A binder at this site had to satisfy two kinds of chemistry at once: the exposed edge of a β-strand, whose backbone needs hydrogen-bonding partners, and an adjoining helix, whose largely nonpolar face needs covering. The target was the UPF0735 ACT domain-containing protein SAMN02745229_03843 from Bacillota, and the binder was a 71-residue minibinder. All structures and binding outcomes here were computational estimates, and none was measured.

Target sequence: MKEHSGYYIVQRQAIPEVLIKVVEAKKLLESGRVRTVNEAVAQVDISRSSFYKYKDDIYEFHDSLSGSTFTLTFQVDDEPGLLSDVLGIIAKSGANILTIHQSIPIDGVASLSISLQVIDEGVSVTDLSSAIGERTGVHKVQISGRGSGVS

Starting binder sequence: VSEEAKRLAGRIERNPDDGSATLYFSEGITTRELVEAYREVGGLTTLRDPADVMELVADVLARRLLERLAQ

Here is the predicted structure of the unmutated complex.
């Protein structure tokens, strides 16, 4: 099996306690409940070295809705039927479309942002992204999860 | 198509600052119905105003919903 991204989603109970405490320490600092790393790590009972070792390697997943929510962004050429074809690919994958955001076209190219809900664990967002990118006239396809780049 | 029927299809929110628009779908609308509505309207990028396209899509969705309920 080839390595695809290097990220995994796991149940909390499968995570070593030291990593959970690193997340807790980051939350204390971000909330302002403590002002220094020394205070944060003392409160959750980990070493300063463990905090720095793992602080960029683990993040809390925030789910404000049932199921997994993803944002799909892409650009489309000014061609009749192109967007409906992309939406058809999404429908075939089993993902549910929640919202569609469209910009005014600039130079014959429109930017789209579509919010998706994935209920079925068998839906591959990587395969979905690839399938959409294969449609001629679709560019810059990206899929990101909720809270990408934040805790 | 009545205002009540359009509300069943969803809500359109226009950003007056940049002209972009967002269509929020009602829970009773399936993704397949949405795809078919966009195909019937004939594509988003051939119309210059996103909100106008979404109003046409909402009209199609509302009409199809009313036909389904009448059966």
């Amino acid at each position: 099996m080839k390595e695809h991204s290097g990220y995994y989603i796991v149940q909390r109970q499968a995570i070593p306690e030291v990593l959970i405490k690193v997340v807790e320490a980051k939350k204390l600092l971000e909330s302002g409940r403590v002002r220094t790393v020394n205070e944060a790590v003392a409160q959750v009972d980990i070493s300063r070295s463990s905090f720095y070792k793992y602080k960029d390697d683990i993040y809390e997943f925030h789910d404000s809705l049932s199921g997994s929510t993803f944002t799909l962004t892409f650009q489309v050429d000014d061609e009749p039927g192109l967007l409906s074809d992309v939406l058809g690919i999404i429908a075939k994958s089993g993902a549910n479309i929640l919202t569609i955001h469209q910009s005014i076209p600039i130079d014959g190219v429109a930017s789209l942002s579509i919010s998706l809900q994935v209920i079925d664990e068998g839906v591959s967002v990587t395969d979905l992204s690839s399938a959409i990118g294969e449609r001629t006239g679709v560019h810059k396809v990206q899929i990101s999860g909720r809270g990408s780049g934040v805790s | 198509v009545s205002e009540e029927a359009k509300r069943l299809a969803g809500r359109i929110e226009r950003n007056p600052d940049d002209g972009s628009a967002t269509l929020y779908f009602s829970e009773g609308i399936t993704t397949r119905e949405l795809v078919e509505a966009y195909r019937e309207v004939g594509g988003l990028t051939t119309l210059r105003d996103p909100a106008d396209v979404m109003e046409l899509v909402a009209d199609v969705l509302a009409r199809r919903l009313l036909e389904r309920l009448a059966q």

In the starting model, the binder's second strand paired with the target's edge, matching A21, L23 and F25 to target Q102, I100 and L98. Its second helix lay against the target helix running through L83 to A91, and its third helix reached target I100, Q102 and I104. Each mutant was made from the working design, the best so far, and compared with it. All substitutions were in the binder.

The first mutant changed S to Q at position 20, in the second strand, where serine only grazed target H101, Q102 and S103. The substitution was predicted to be deleterious. Glutamine hydrogen-bonded to H101 and lay against H101 and S103, but binder T22 lost its packing with H101. The longer side chain may have competed with its neighbor for the histidine.

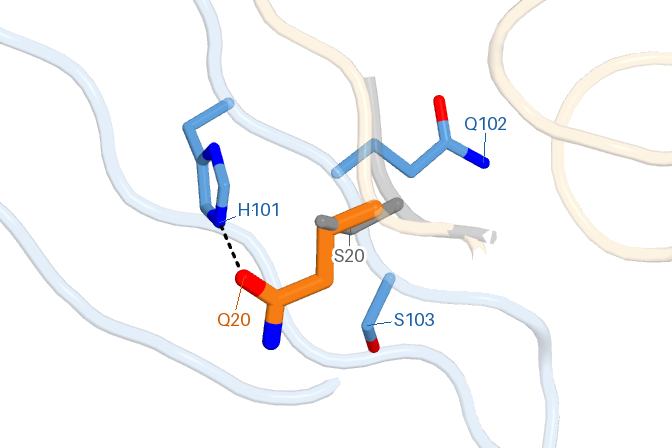
S to Q at position 20 beside target H101, Q102 and S103, with the old side chain gray, the new one orange and target residues blue. Dashes in these pictures mark polar contacts in a single prediction; a bond that most other predictions lack is treated as absent in the text.

P to I at position 50 replaced a third-helix proline that rested against target Q102 and I104. Predicted affinity decreased. Isoleucine kept those contacts and added S103, so lost contact was not the explanation. Proline's ring restrains the backbone, and that restraint may have helped position this end of the helix.

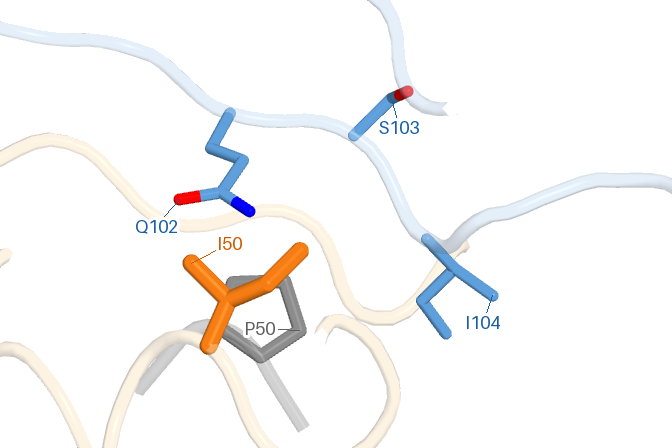
P to I at position 50, with target Q102, S103 and I104.

Next came L to R at position 23, whose backbone was hydrogen-bonded to the backbone of target I100. This mutant was predicted to bind worse. The strand pairing survived, but binder T31 lost its hydrogen bond to the backbone of target I97. A long, charged side chain in place of leucine may have disturbed how the binder's strand and helix fitted together.

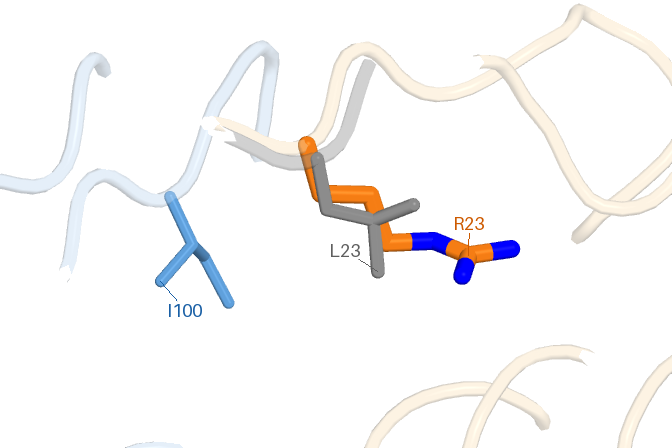
L to R at position 23 near target I100, with the old binder superposed on the new pose.

A to H at position 21 altered the strand residue that paired, backbone to backbone, with target Q102. The change was predicted to be deleterious. That pairing remained, and binder S20 gained a hydrogen bond to target H101 and contact with S103. The histidine ring made no new contact itself and may have been awkward to accommodate, although the contacts did not explain the decline.

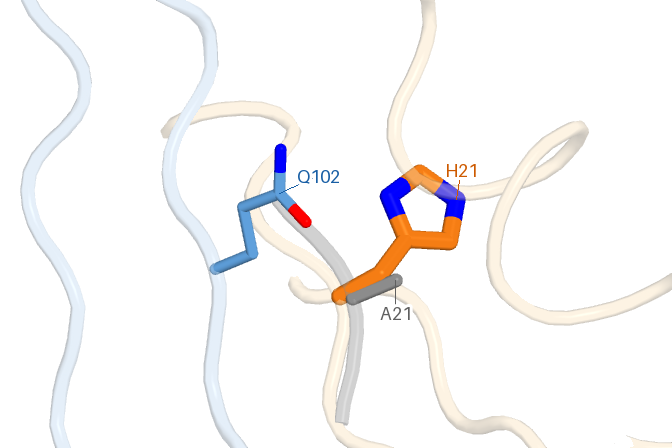
A to H at position 21, with target Q102.

F to I at position 25 replaced an aromatic ring that spread over target I97, L98, T99 and I100, on a residue whose backbone paired with L98. Predicted affinity increased greatly, and this mutant became the working design. Isoleucine kept the backbone pairing, but its packing narrowed to L98 in this model, and binder T22 lost its packing with target H101. The gain therefore did not come from broader contact. Isoleucine is smaller and, being β-branched, favors strand geometry, so it may have let the paired strands settle together more comfortably.

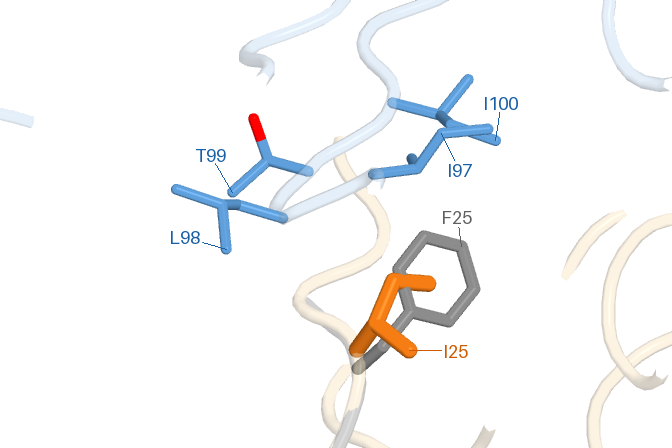
F to I at position 25, with target I97, L98, T99 and I100.

With I25 in place, A to Q at position 21 revisited the alanine paired with target Q102. The mutant was predicted to bind worse. The backbone pairing again persisted, and binder L34 gained contact with target I100. Since histidine and glutamine are both larger and more polar than alanine, the position seemed to prefer a small nonpolar group, though size and polarity could not be separated.

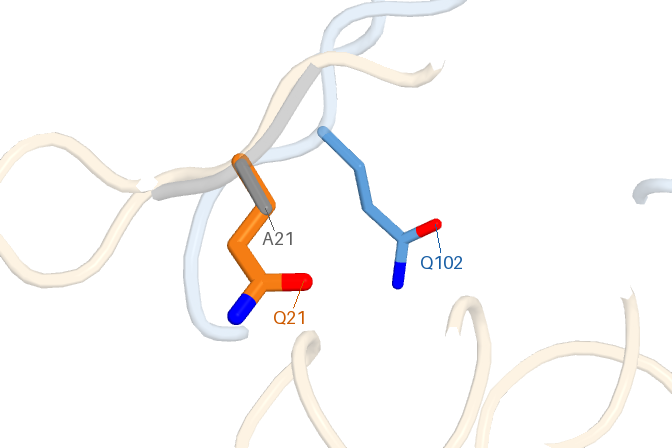
A to Q at position 21, with target Q102.

R to E at position 32 reversed a charge on the second helix, where arginine had no consistent contact with the target. The substitution was predicted to be neutral and was not kept. Glutamate only brushed target A91, which offered no charged partner for either residue.

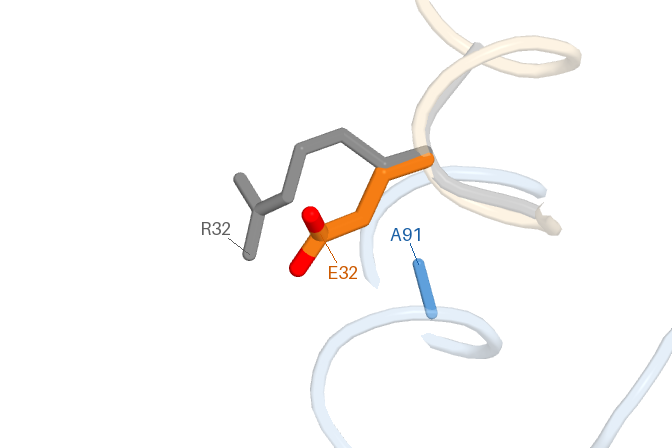
R to E at position 32, with target A91.

G to A at position 42 added a methyl group at the end of the second helix, where glycine lay just within reach of target P80. This was predicted to be beneficial, and A42 joined I25 in the working design. Alanine itself only skimmed P80 and G81, and the larger changes appeared elsewhere. Binder L47 gained hydrogen bonds involving backbone atoms with target D78 and Q102, and T22 recovered its packing with H101. Alanine favors a helix more than glycine does, so it may have steadied the helix end and placed the following loop closer to the target.

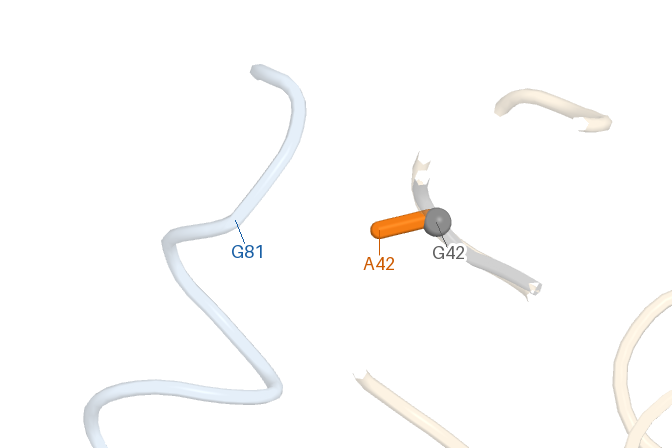
G to A at position 42, with target G81.

In that loop, T to S at position 46 removed a methyl group from a residue that now made only glancing contact with target D78. Predicted affinity was essentially unchanged, and threonine stayed. Serine touched D78 just as lightly, suggesting that the methyl contributed little.

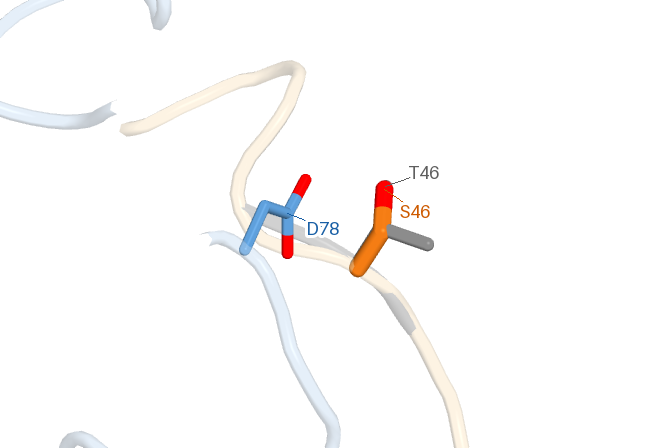
T to S at position 46, with target D78.

L to Q at position 23 put an uncharged polar side chain on the residue paired with target I100. Predicted affinity decreased. The backbone pairing held, while binder T22 lost its packing with target H101. Arginine had also been unfavorable here, so charge alone could not account for both results. More plausibly, leucine's nonpolar side chain supported the packing that held this strand in position.

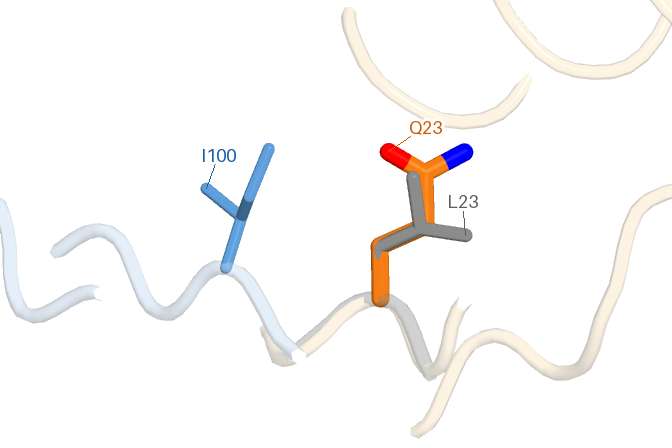
L to Q at position 23, with target I100.

L to K at position 56 introduced a charge on the third helix, at a residue with no sustained target contact. The change was predicted to be neutral and was not adopted. Lysine also stayed clear of the target, consistent with a position outside the interface.

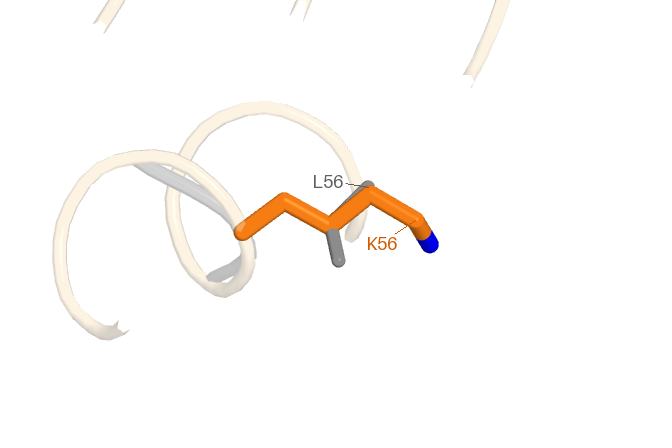
L to K at position 56, with no target residue close enough to be drawn.

P to V at position 50 returned to the proline, which in the working design lay against target Q102, S103 and I104. This mutant was predicted to bind far worse. Valine retained Q102 and I104 but lost S103. That loss could not be the common explanation, because isoleucine had reached S103 and was also unfavorable. Both replacements are β-branched and lack proline's ring, which pointed to local backbone shape as the likely requirement.

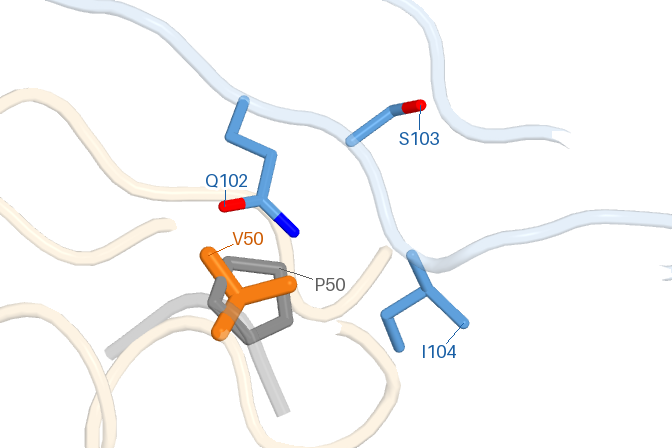
P to V at position 50, with target Q102, S103 and I104.

Y to H at position 24 put a smaller ring on the strand residue that leaned against target T99. The mutant was predicted to bind about equally well, and tyrosine was retained. Histidine kept the T99 contact, which apparently did not need tyrosine's size or hydroxyl group.

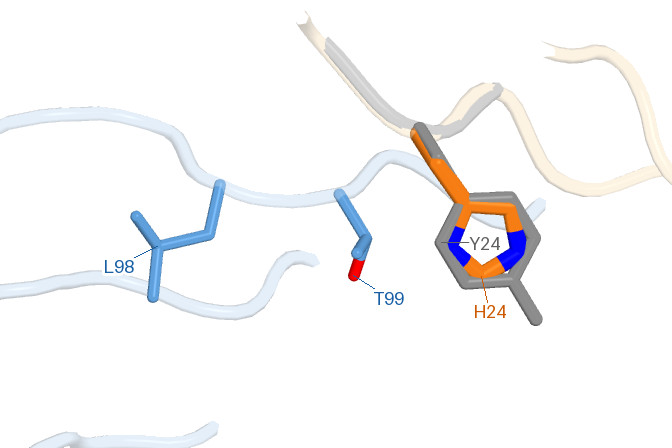
Y to H at position 24, with target L98 and T99.

Y to M at position 38 replaced a second-helix ring that covered target L83, S84, L87 and I100. The substitution was predicted to be neutral, so Y38 remained. Methionine still covered L83, S84 and L87 but not I100, which binder L34 now contacted. Binder A21 also lost a backbone hydrogen bond to target H101. A flexible nonpolar chain seemed adequate for this patch, perhaps because L34 compensated.

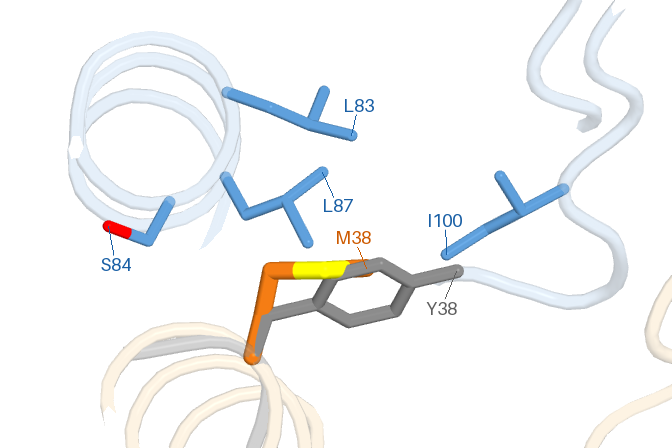
Y to M at position 38, with target L83, S84, L87 and I100.

E to P at position 27 altered the loop after the second strand, where glutamate made no lasting target contact. Predicted affinity hardly moved, and the substitution was not carried forward. Proline made no lasting contact either, and the loop appeared to tolerate both the stiffening and the loss of charge.

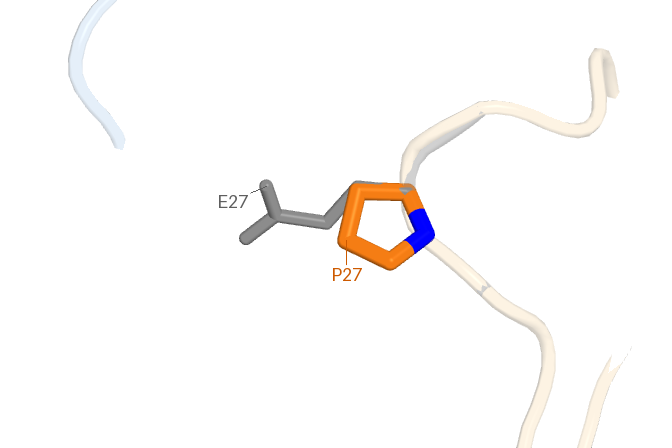
E to P at position 27, with the old binder superposed on the new pose and no target residue close enough to be drawn.

R to I at position 48 removed a charge from a loop residue on the fringe of target D78, I104 and P105. This was predicted to be neutral, and arginine stayed. Isoleucine made the same faint contacts, suggesting that arginine had gained little from lying near the acidic D78.

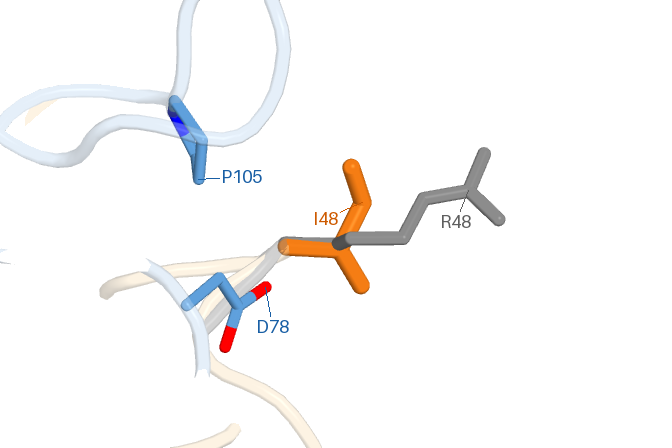
R to I at position 48, with target D78 and P105.

Y to V at position 24 removed the aromatic ring resting against target T99. Predicted affinity was about the same, and the working design was left unchanged. Valine still reached T99. Together with the histidine mutant, this suggested that side chains of quite different shapes could supply the contact.

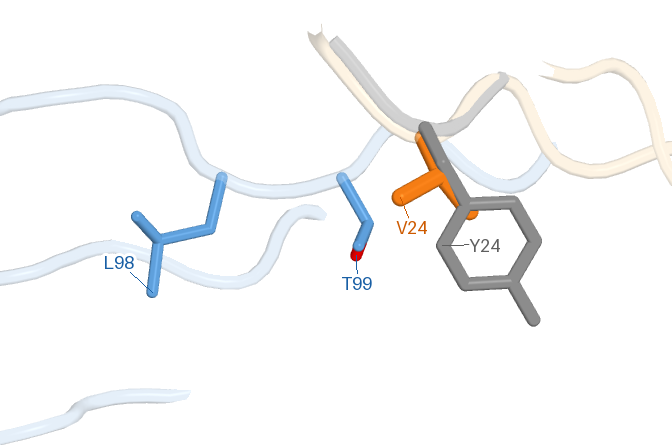
Y to V at position 24 beside target L98 and T99, with the old binder superposed on the new pose.

L to E at position 47 changed the loop leucine that nestled against target D78 and Q102 and made backbone-mediated hydrogen bonds with them. The substitution was predicted to be deleterious. Glutamate had no stable contact with the target, although neighboring binder R48 now lay against D78 and formed a salt bridge with it. Repulsion from D78, or the loss of leucine's nonpolar fit, probably displaced the loop, and the new salt bridge did not make up for it.

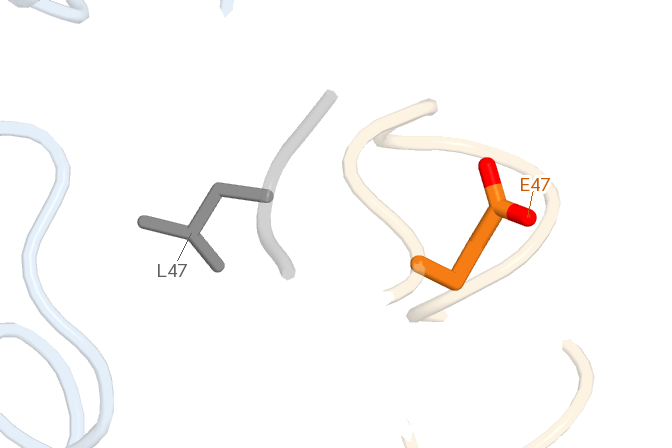
L to E at position 47, with the old binder superposed on the new pose and no target residue close enough to be drawn.

The best design overall carried F to I at position 25 and G to A at position 42. It was predicted to bind far better than the starting design, and its interface was modelled with confidence. In this model, I25 lay against target I97 and T99 as well as L98.

Final binder sequence: VSEEAKRLAGRIERNPDDGSATLYISEGITTRELVEAYREVAGLTTLRDPADVMELVADVLARRLLERLAQ

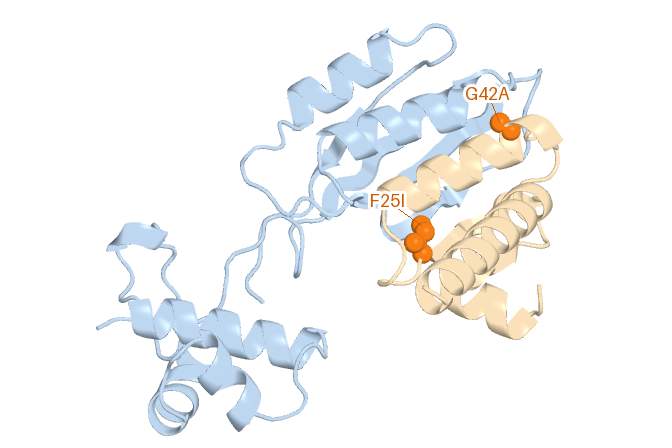
The whole final complex, with the target pale blue, the binder pale orange and the side chains that differ from the start as orange spheres.

Taken together, the predictions favored a binder that paired with the target's strand at L98, I100 and Q102. On the binder's side, that meant compact, β-branched isoleucine over phenylalanine at position 25, nonpolar leucine at 23 and small alanine at 21. Binder T22 hydrogen-bonded to target H101, while position 24 accepted tyrosine, histidine or valine against T99.

Beside the strand, the predictions favored sizeable nonpolar cover for target L83 and L87, supplied about equally by tyrosine or methionine at binder position 38. Binder T31, L34, V35 and M54 also contacted the surface formed by target L87, G88, A91, I97 and I100, but their preferences were untested. At the other end of the site, the favored residues were alanine at 42, leucine at 47 against target D78 and Q102, and proline at 50 against Q102, S103 and I104.

The predictions argued against glutamine at binder position 20, larger polar residues at 21, polar or charged residues at 23, glutamate at 47 and β-branched replacements for P50. The substitutions tried at peripheral positions 27, 32, 46, 48 and 56 made little difference. An added hydrogen bond or salt bridge did not by itself raise predicted affinity, and the favored substitutions were ones that appeared to help the binder's strand and loop sit well against the target.